# Editing a minibinder against a cell wall hydrolase

The target is a cell wall hydrolase from Aurantimonas coralicida, possibly a single domain of it.

Target sequence: MKITAPDIEVLARTVYGEARGESALGKLAVAWVVVNRAKRARSGLAAACLKSIHFSCWNNARANDANQLAMMTADLSDPVFARCVIAALQAAHGLAPDPTGGARHYHALGVRPRWARGKSYETIGRHRFYRGID

Starting binder sequence: METYEARLVRYERDKKTGRERPVGATSFVGATSAEALINAFVHIAAHGSTLDPEAAKMSRSPDAISFRLVSTDPDDDSGTRSVYDITVRRR

Predicted complex (target, then binder):
């Protein structure tokens, strides 16, 4: 599957919206979740990012939320966004190994979703990543 | 029309001394800075290095944004490690 510049831009903005405060490894982990979802769904990376029920950062992009506005306007002059672009490129092209081991679900530590009850997880930064949830 | 260049220099870094020797350089163009950077990464991916995400460094100047990427070394059998400098600027 060919990965395009628009795919990488949408992925990087997703990582920025979901994990801009995370370490390089934490950003990579979120980027890999998108890659793993796209592979499972046999879809493009942009399509996987824009499913609103999967990523809260896209749900209110037009609602003047400060976080989402920053996500939509960031560019490479922002060093945090530049790190998100690097994480997106590393995951999309397989240049760094998947730290989640194939996870397709995650949530922030302050969230307790019903689908996560009783499931095994790996913690990377402030997120729990779950393998084997279909 | 504005275009962007990503100049990629690959170095071999001596693991013992930390000295770096340039071993190749090439440039990639894009209509945006992101496209130029993506083309440089496609080249790195095609030529086989796994990168350490925690070793990546970035810097910027008024006219360029630079990235330093370091390969992983899962085996301890070579004396060197690949390092990539990518500098992205308007042409």
């Amino acid at each position: 599957m060919k990965i395009t510049a628009p795919d990488i831009e949408v992925l990087a903005r997703t990582v920025y919206g979901e994990a801009r405060g995370e370490s390089a490894l934490g950003k990579l982990a979120v980027a890999w979740v998108v890659v793993n979802r796209a592979k499972r769904a046999r879809s493009g990376l942009a399509a996987a990012c824009l499913k609103s029920i999967h990523f809260s950062c896209w749900n209110n992009a037009r609602a003047n939320d400060a976080n989402q506005l920053a996500m939509m306007t960031a560019d490479l002059s922002d060093p945090v966004f530049a790190r998100c672009v690097i994480a997106a490129l590393q995951a999309a092209h397989g240049l760094a190994p998947d730290p989640t081991g194939g996870a397709r679900h995650y949530h922030a530590l302050g969230v307790r979703p019903r689908w996560a009850r009783g499931k095994s997880y790996e913690t990377i930064g402030r997120h729990r990543f779950y393998r084997g949830i279909d | 029309m504005e275009t962007y260049e990503a100049r990629l220099v690959r170095y071999e870094r001596d693991k013992k001394t930390g000295r770096e020797r340039p071993v190749g350089a090439t440039s990639f163009v894009g209509a945006t800075s992101a496209e130029a950077l993506i083309n440089a990464f496609v080249h790195i991916a095609a030529h086989g290095s796994t990168l350490d995400p925690e070793a990546a460094k970035m810097s910027r100047s008024p006219d360029a944004i630079s990235f330093r990427l370091v390969s992983t070394d899962p085996d301890d059998d070579s004396g060197t490690r690949s390092v990539y400098d990518i500098t992205v600027r308007r042409r």

Every structure and binding change described here is a computational prediction, not an observation.

## Round 1: F to L at position 41, L to M at position 51

The binder's F41, in its first helix, rests against target I86, L89 and L95. Its loop residue L51 touches target L95 and shares a backbone hydrogen bond with it.

In the model, the pair seems to leave affinity intact, so the starting design remains the running best. L41 reaches only target L89, while M51 preserves the old contacts. The backbone bond needs no particular side chain, which may help explain the tolerance.

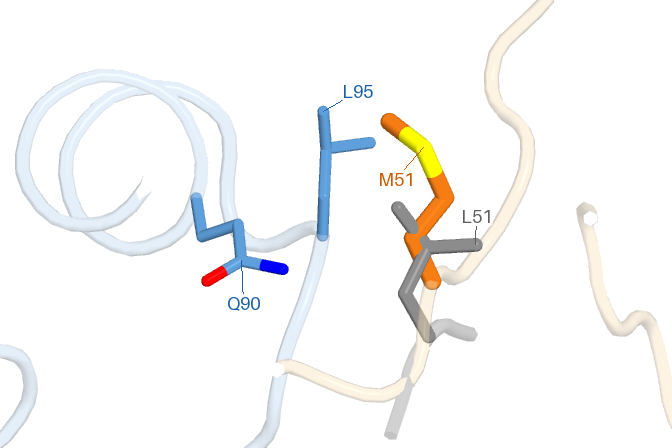
L to M at position 51 near target Q90 and L95, with the old side chain gray, the new one orange and target residues blue. Here and below, any dashes link polar atoms that lie close in one sampled model; only those that persist from model to model count as bonds in the text.

## Round 2: S to D at position 33, P to I at position 53

The binder's helical S33 only grazes target L76, and its loop residue P53 lies against target L28 and A96.

Once both edits are in the sequence, predicted affinity is higher, and they are carried forward. The binder shifts: I53 meets target I86 and Q90, and D33 hydrogen-bonds to the backbone of target L76, despite sitting near the like-charged target D75. New nonpolar contact and the hydrogen bond could both contribute.

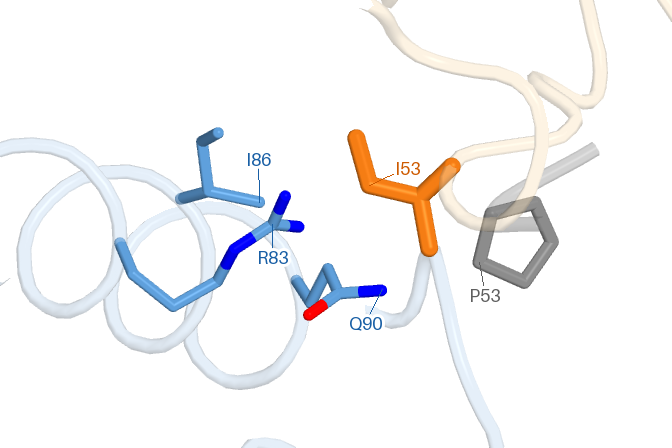
P to I at position 53 near target R83, I86 and Q90, with the old binder superimposed on the new pose.

## Round 3: A to L at position 34

A34, in the binder's first helix, touches target E9 and F81.

Adding leucine here should make binding tighter, by prediction, and the edit joins the running best. L34 contacts target E9 and V85, probably filling space that alanine leaves open. The pose shifts again, moving binder D33 and E35 away from like charges but costing D33 its hydrogen bond.

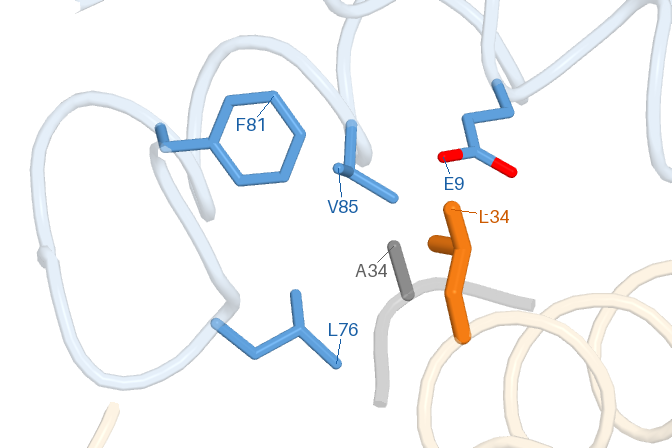
A to L at position 34, with target E9, L76, F81 and V85.

## Round 4: S to V at position 49

The binder's loop residue S49 has only marginal contact with target L95.

It would seem that valine leaves predicted affinity higher, so it is kept. V49 is just as marginal a neighbor of target L95, and the contacts do not explain the gain.

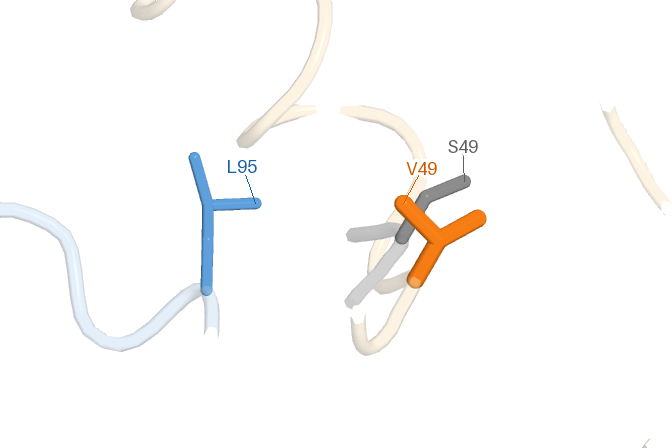
S to V at position 49, beside target L95.

## Round 5: R to L at position 60

R60, on the binder's third strand, lies against target S77.

The edit seems to leave computed affinity intact and is not kept. L60 also touches target S77, suggesting that this contact does not depend on a positive charge.

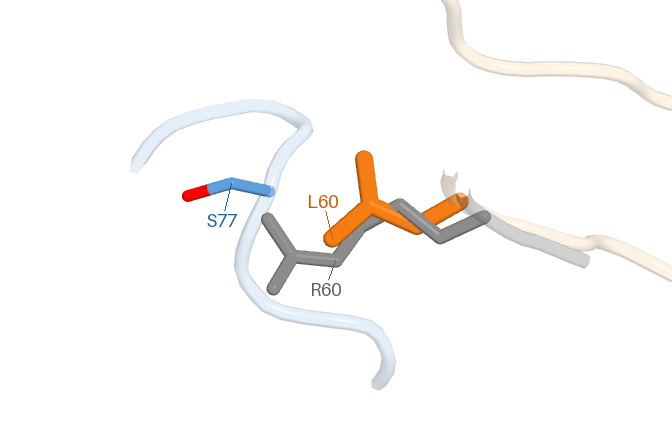
R to L at position 60, beside target S77.

## Round 6: F to L at position 67

F67, on the binder's fourth strand, contacts target A82 and I86.

Once leucine is in the sequence, affinity is expected to be lower, so F67 stays. L67 retains target I86 but loses A82, and binder F41 also loses touch with target I86. The broad ring probably fills this nonpolar space better than leucine can.

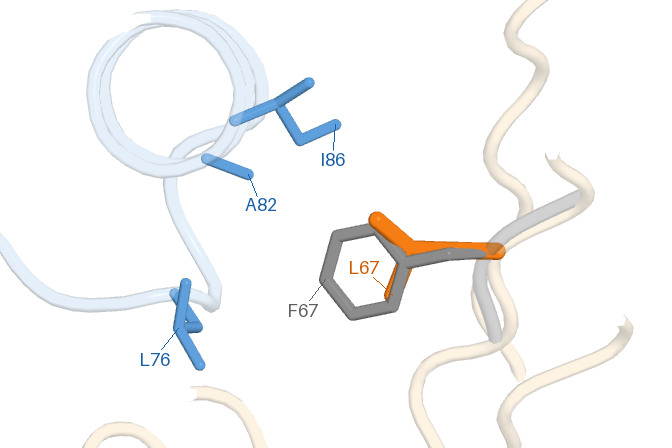
F to L at position 67, with target L76, A82 and I86.

## Round 7: L to F at position 37, F to L at position 41

These binder residues sit a helical turn apart. L37 touches target L76 and L89, while F41 touches target I86, L89 and L95.

Adding the pair should tighten modelled binding, and both edits enter the running best. In a shifted pose, F37 meets target L76 and V85, L41 holds target I86 and L89, and binder L34 gains target L76 and F81. Moving the ring along the helix may suit this hydrophobic surface, though neither edit is tested alone.

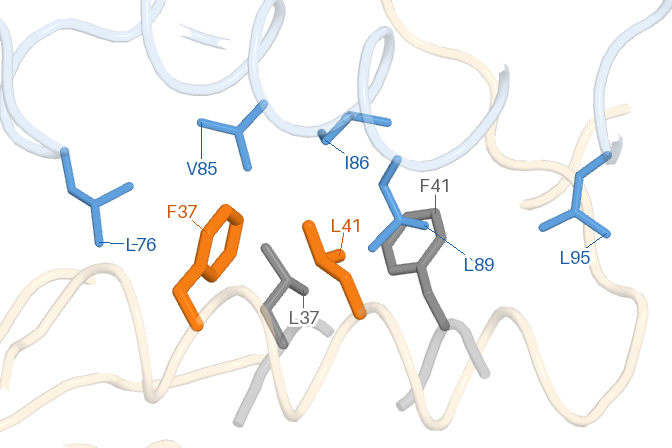
L to F at position 37 and F to L at position 41, with target L76, V85, I86, L89 and L95.

## Round 8: L to N at position 69

L69, on the binder's fourth strand, just brushes target I86.

It would seem that asparagine leaves predicted affinity much lower, and it is discarded. N69 has no stable target contact, and binder A45, T50 and I53 each lose an interaction. Such scattered effects suggest that leucine supports the binder's own core, where a polar amide would fit poorly.

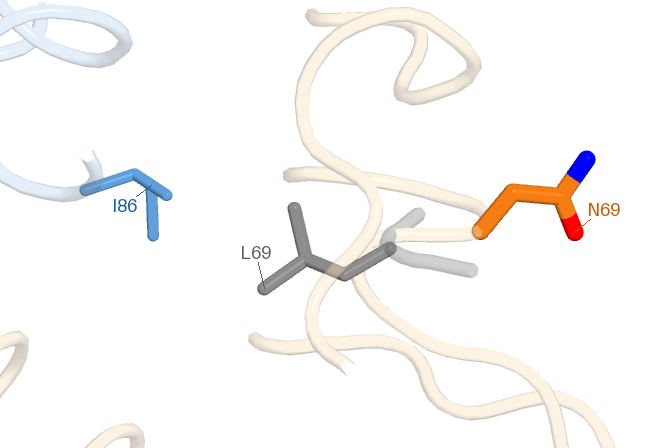
L to N at position 69, near target I86.

## Round 9: A to M at position 45, I to W at position 53

The binder's helical A45 touches target H93. Its I53 nestles among target A24, R83, I86 and A87, with a backbone hydrogen bond to R83.

Together the edits seem to diminish predicted affinity greatly, and neither is kept. M45 adds target L89 and L95, but W53 touches only target I86 and Q90, and binder L41 and L51 lose target I86. Tryptophan may be too bulky for the site, although methionine could share the blame.

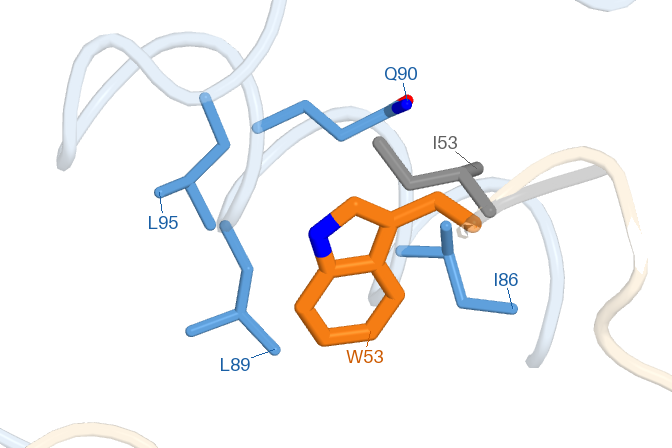
I to W at position 53 near target I86, L89, Q90 and L95, with the old binder superimposed on the new pose.

## Round 10: L to K at position 41

The binder's L41 sits against target I86 and L89.

Once lysine is in the sequence, predicted affinity is far lower, and L41 is retained. The model cannot place this binder reliably, so its contacts are uncertain. Burying a charge against these hydrocarbon side chains would probably be costly, whereas both leucine and phenylalanine are accommodated here.

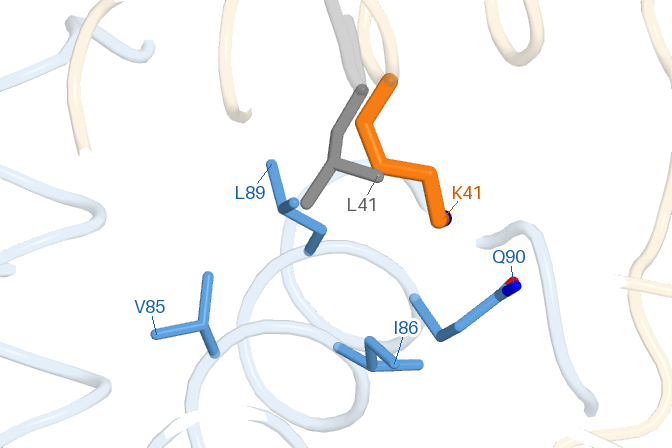
L to K at position 41, with target V85, I86, L89 and Q90.

## Round 11: L to T at position 51

The binder's L51 now contacts target I86, and its backbone hydrogen-bonds to target Q90.

Adding threonine is predicted to make binding much weaker, so the running best stands. T51 merely skims target L95 and A96, and neighboring binder T50 loses its hydrogen bond to the backbone of target L95. A short, polar side chain likely cannot anchor the loop as a longer, nonpolar one does.

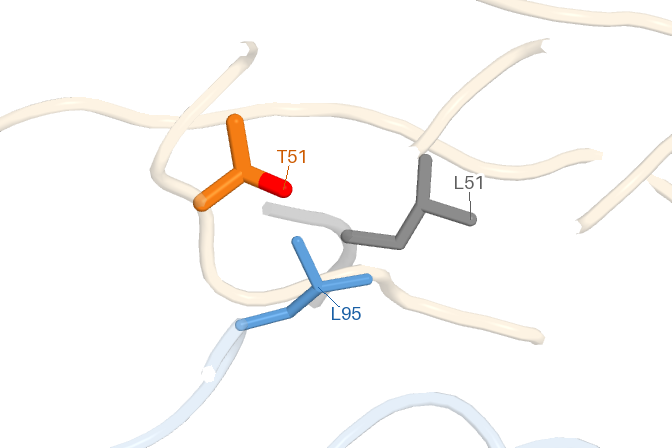
L to T at position 51 near target L95, with the old binder superimposed on the new pose.

## Round 12: L to I at position 34

The binder's L34 contacts target E9, L76, F81 and V85.

It would seem that isoleucine leaves computed affinity about where it was, and L34 stays. I34 keeps these contacts except target V85, which binder I38 picks up. Given the earlier gain over alanine, nonpolar bulk appears to matter more here than exact branching.

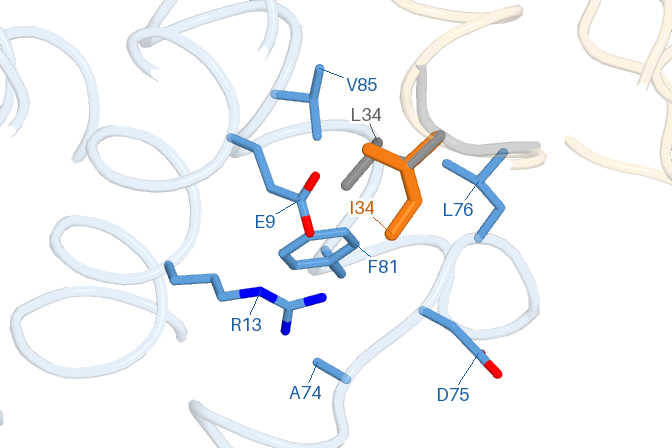
L to I at position 34, with target E9, R13, A74, D75, L76, F81 and V85.

## Round 13: V to A at position 42

V42, in the binder's first helix, lightly touches target L89 and H93.

The edit seems to leave predicted affinity intact and is not adopted. A42 still grazes target L89. This position probably lies at the rim of the interface, where trimming costs little.

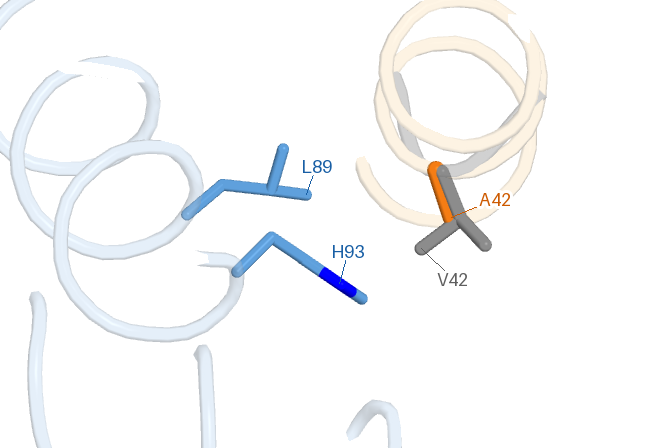
V to A at position 42, with target L89 and H93.

## Round 14: L to I at position 51, A to G at position 56

In the binder's loop, L51 touches target I86 and hydrogen-bonds through its backbone to target Q90. The backbone of A56 bonds to target R83.

Once both edits are present, modelled affinity is lower, and both are dropped. I51 keeps its bond but loses target I86, while G56 makes no lasting contact. A new salt bridge between binder D52 and target R83 does not make up the difference. Isoleucine's shape, glycine's flexibility or both may unsettle the loop.

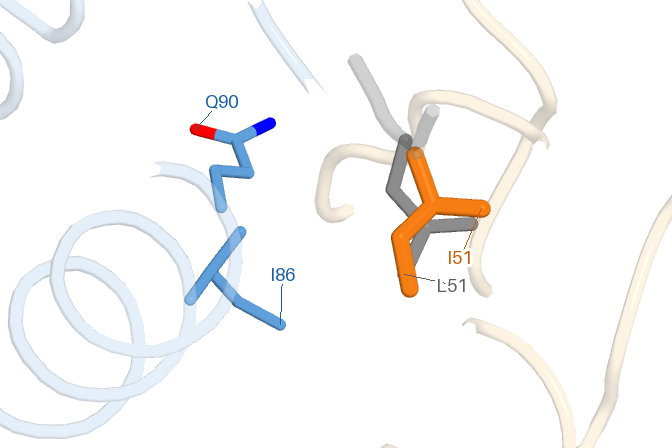
L to I at position 51, with target I86 and Q90.

## Round 15: M to L at position 58

M58, on the binder's third strand, rests on target S77 and P79.

Adding leucine should make predicted binding about the same, so the running best is unchanged. L58 reaches the same target residues, suggesting that either medium-sized nonpolar side chain can cover this loop edge.

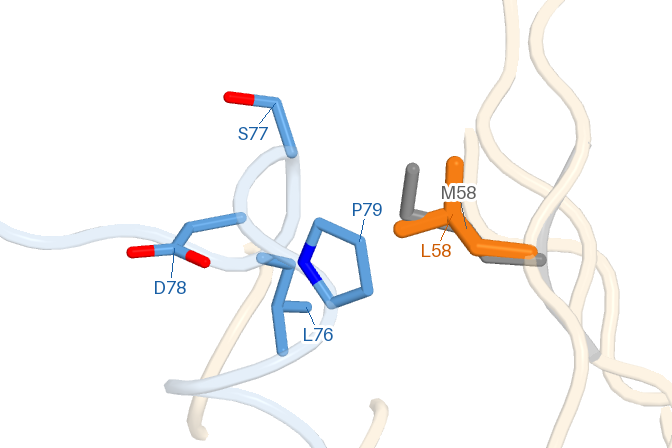
M to L at position 58, with target L76, S77, D78 and P79.

## Round 16: I to P at position 53

This edit restores the binder's starting residue, replacing an isoleucine that contacts target A24, R83, I86 and A87.

It would seem that proline leaves predicted affinity far lower, so I53 stays. P53 touches only target A24, the backbone bond to target R83 disappears, and binder L41 and L51 lose target I86. Proline's short, rigid ring probably underfills the site and constrains the loop. This supports a role for isoleucine in round 2, though the surrounding sequence has since changed.

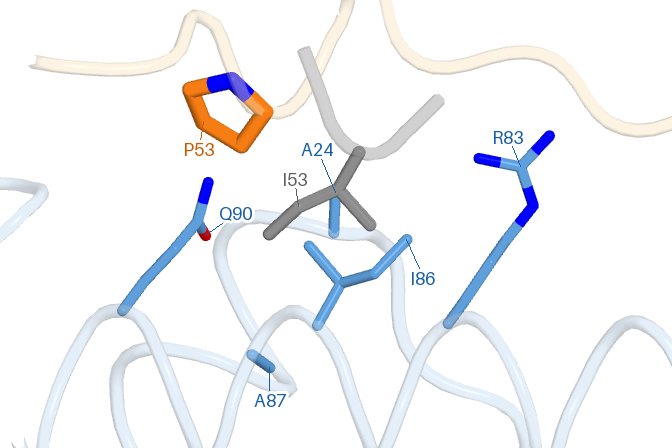
I to P at position 53, with target A24, R83, I86, A87 and Q90.

## Round 17: I to A at position 38

I38, in the binder's first helix, contacts target A5, I8 and E9.

The edit seems to diminish computed affinity and is not kept. A38 has no consistent target contact, and binder L34 loses target L76. A methyl group is probably too short to reach this target helix.

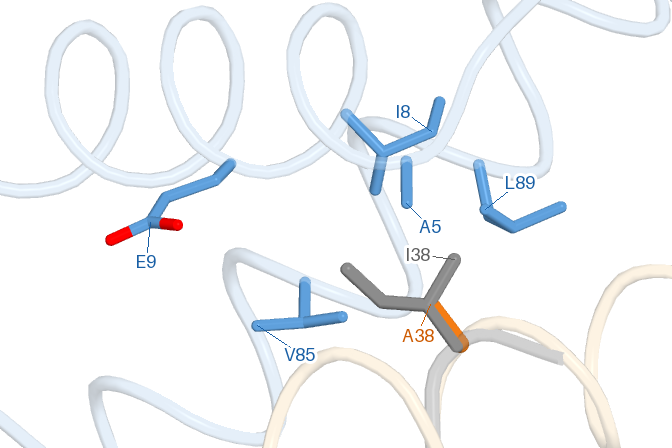
I to A at position 38, with target A5, I8, E9, V85 and L89.

## The overall best design

The best design emerges from round 7 and is predicted to bind far better than the start. It carries S to D at position 33, A to L at 34, L to F at 37, F to L at 41, S to V at 49 and P to I at 53.

Final binder sequence: METYEARLVRYERDKKTGRERPVGATSFVGATDLEAFINALVHIAAHGVTLDIEAAKMSRSPDAISFRLVSTDPDDDSGTRSVYDITVRRR

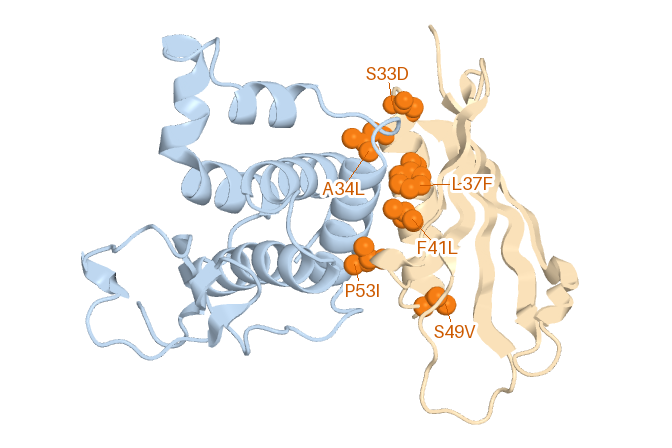
The final complex, with the target pale blue, the binder pale orange and side chains that differ from the start as orange spheres.

## What this target wants from a binder

The predictions favor a nonpolar helical face. Binder position 34 takes leucine or isoleucine against target L76 and F81, and I38 reaches target A5, I8 and E9. F37 and L41, favored as a pair, cover target L76, V85, I86 and L89.

In the binder's loop, they favor L51 against target I86 and I53 among target A24, R83, I86 and A87, supported by hydrogen bonds involving the backbone. V49 helps for unclear reasons. On the strands, they favor a ring at position 67 and leucine at 69, while positions 58 and 60, like helical position 42, tolerate the substitutions tried.

They argue against charge at binder position 41, short polar residues at 51 or 69, proline at 53, and smaller side chains at 38 or 67. They also disfavor combining M45 with W53, or I51 with G56.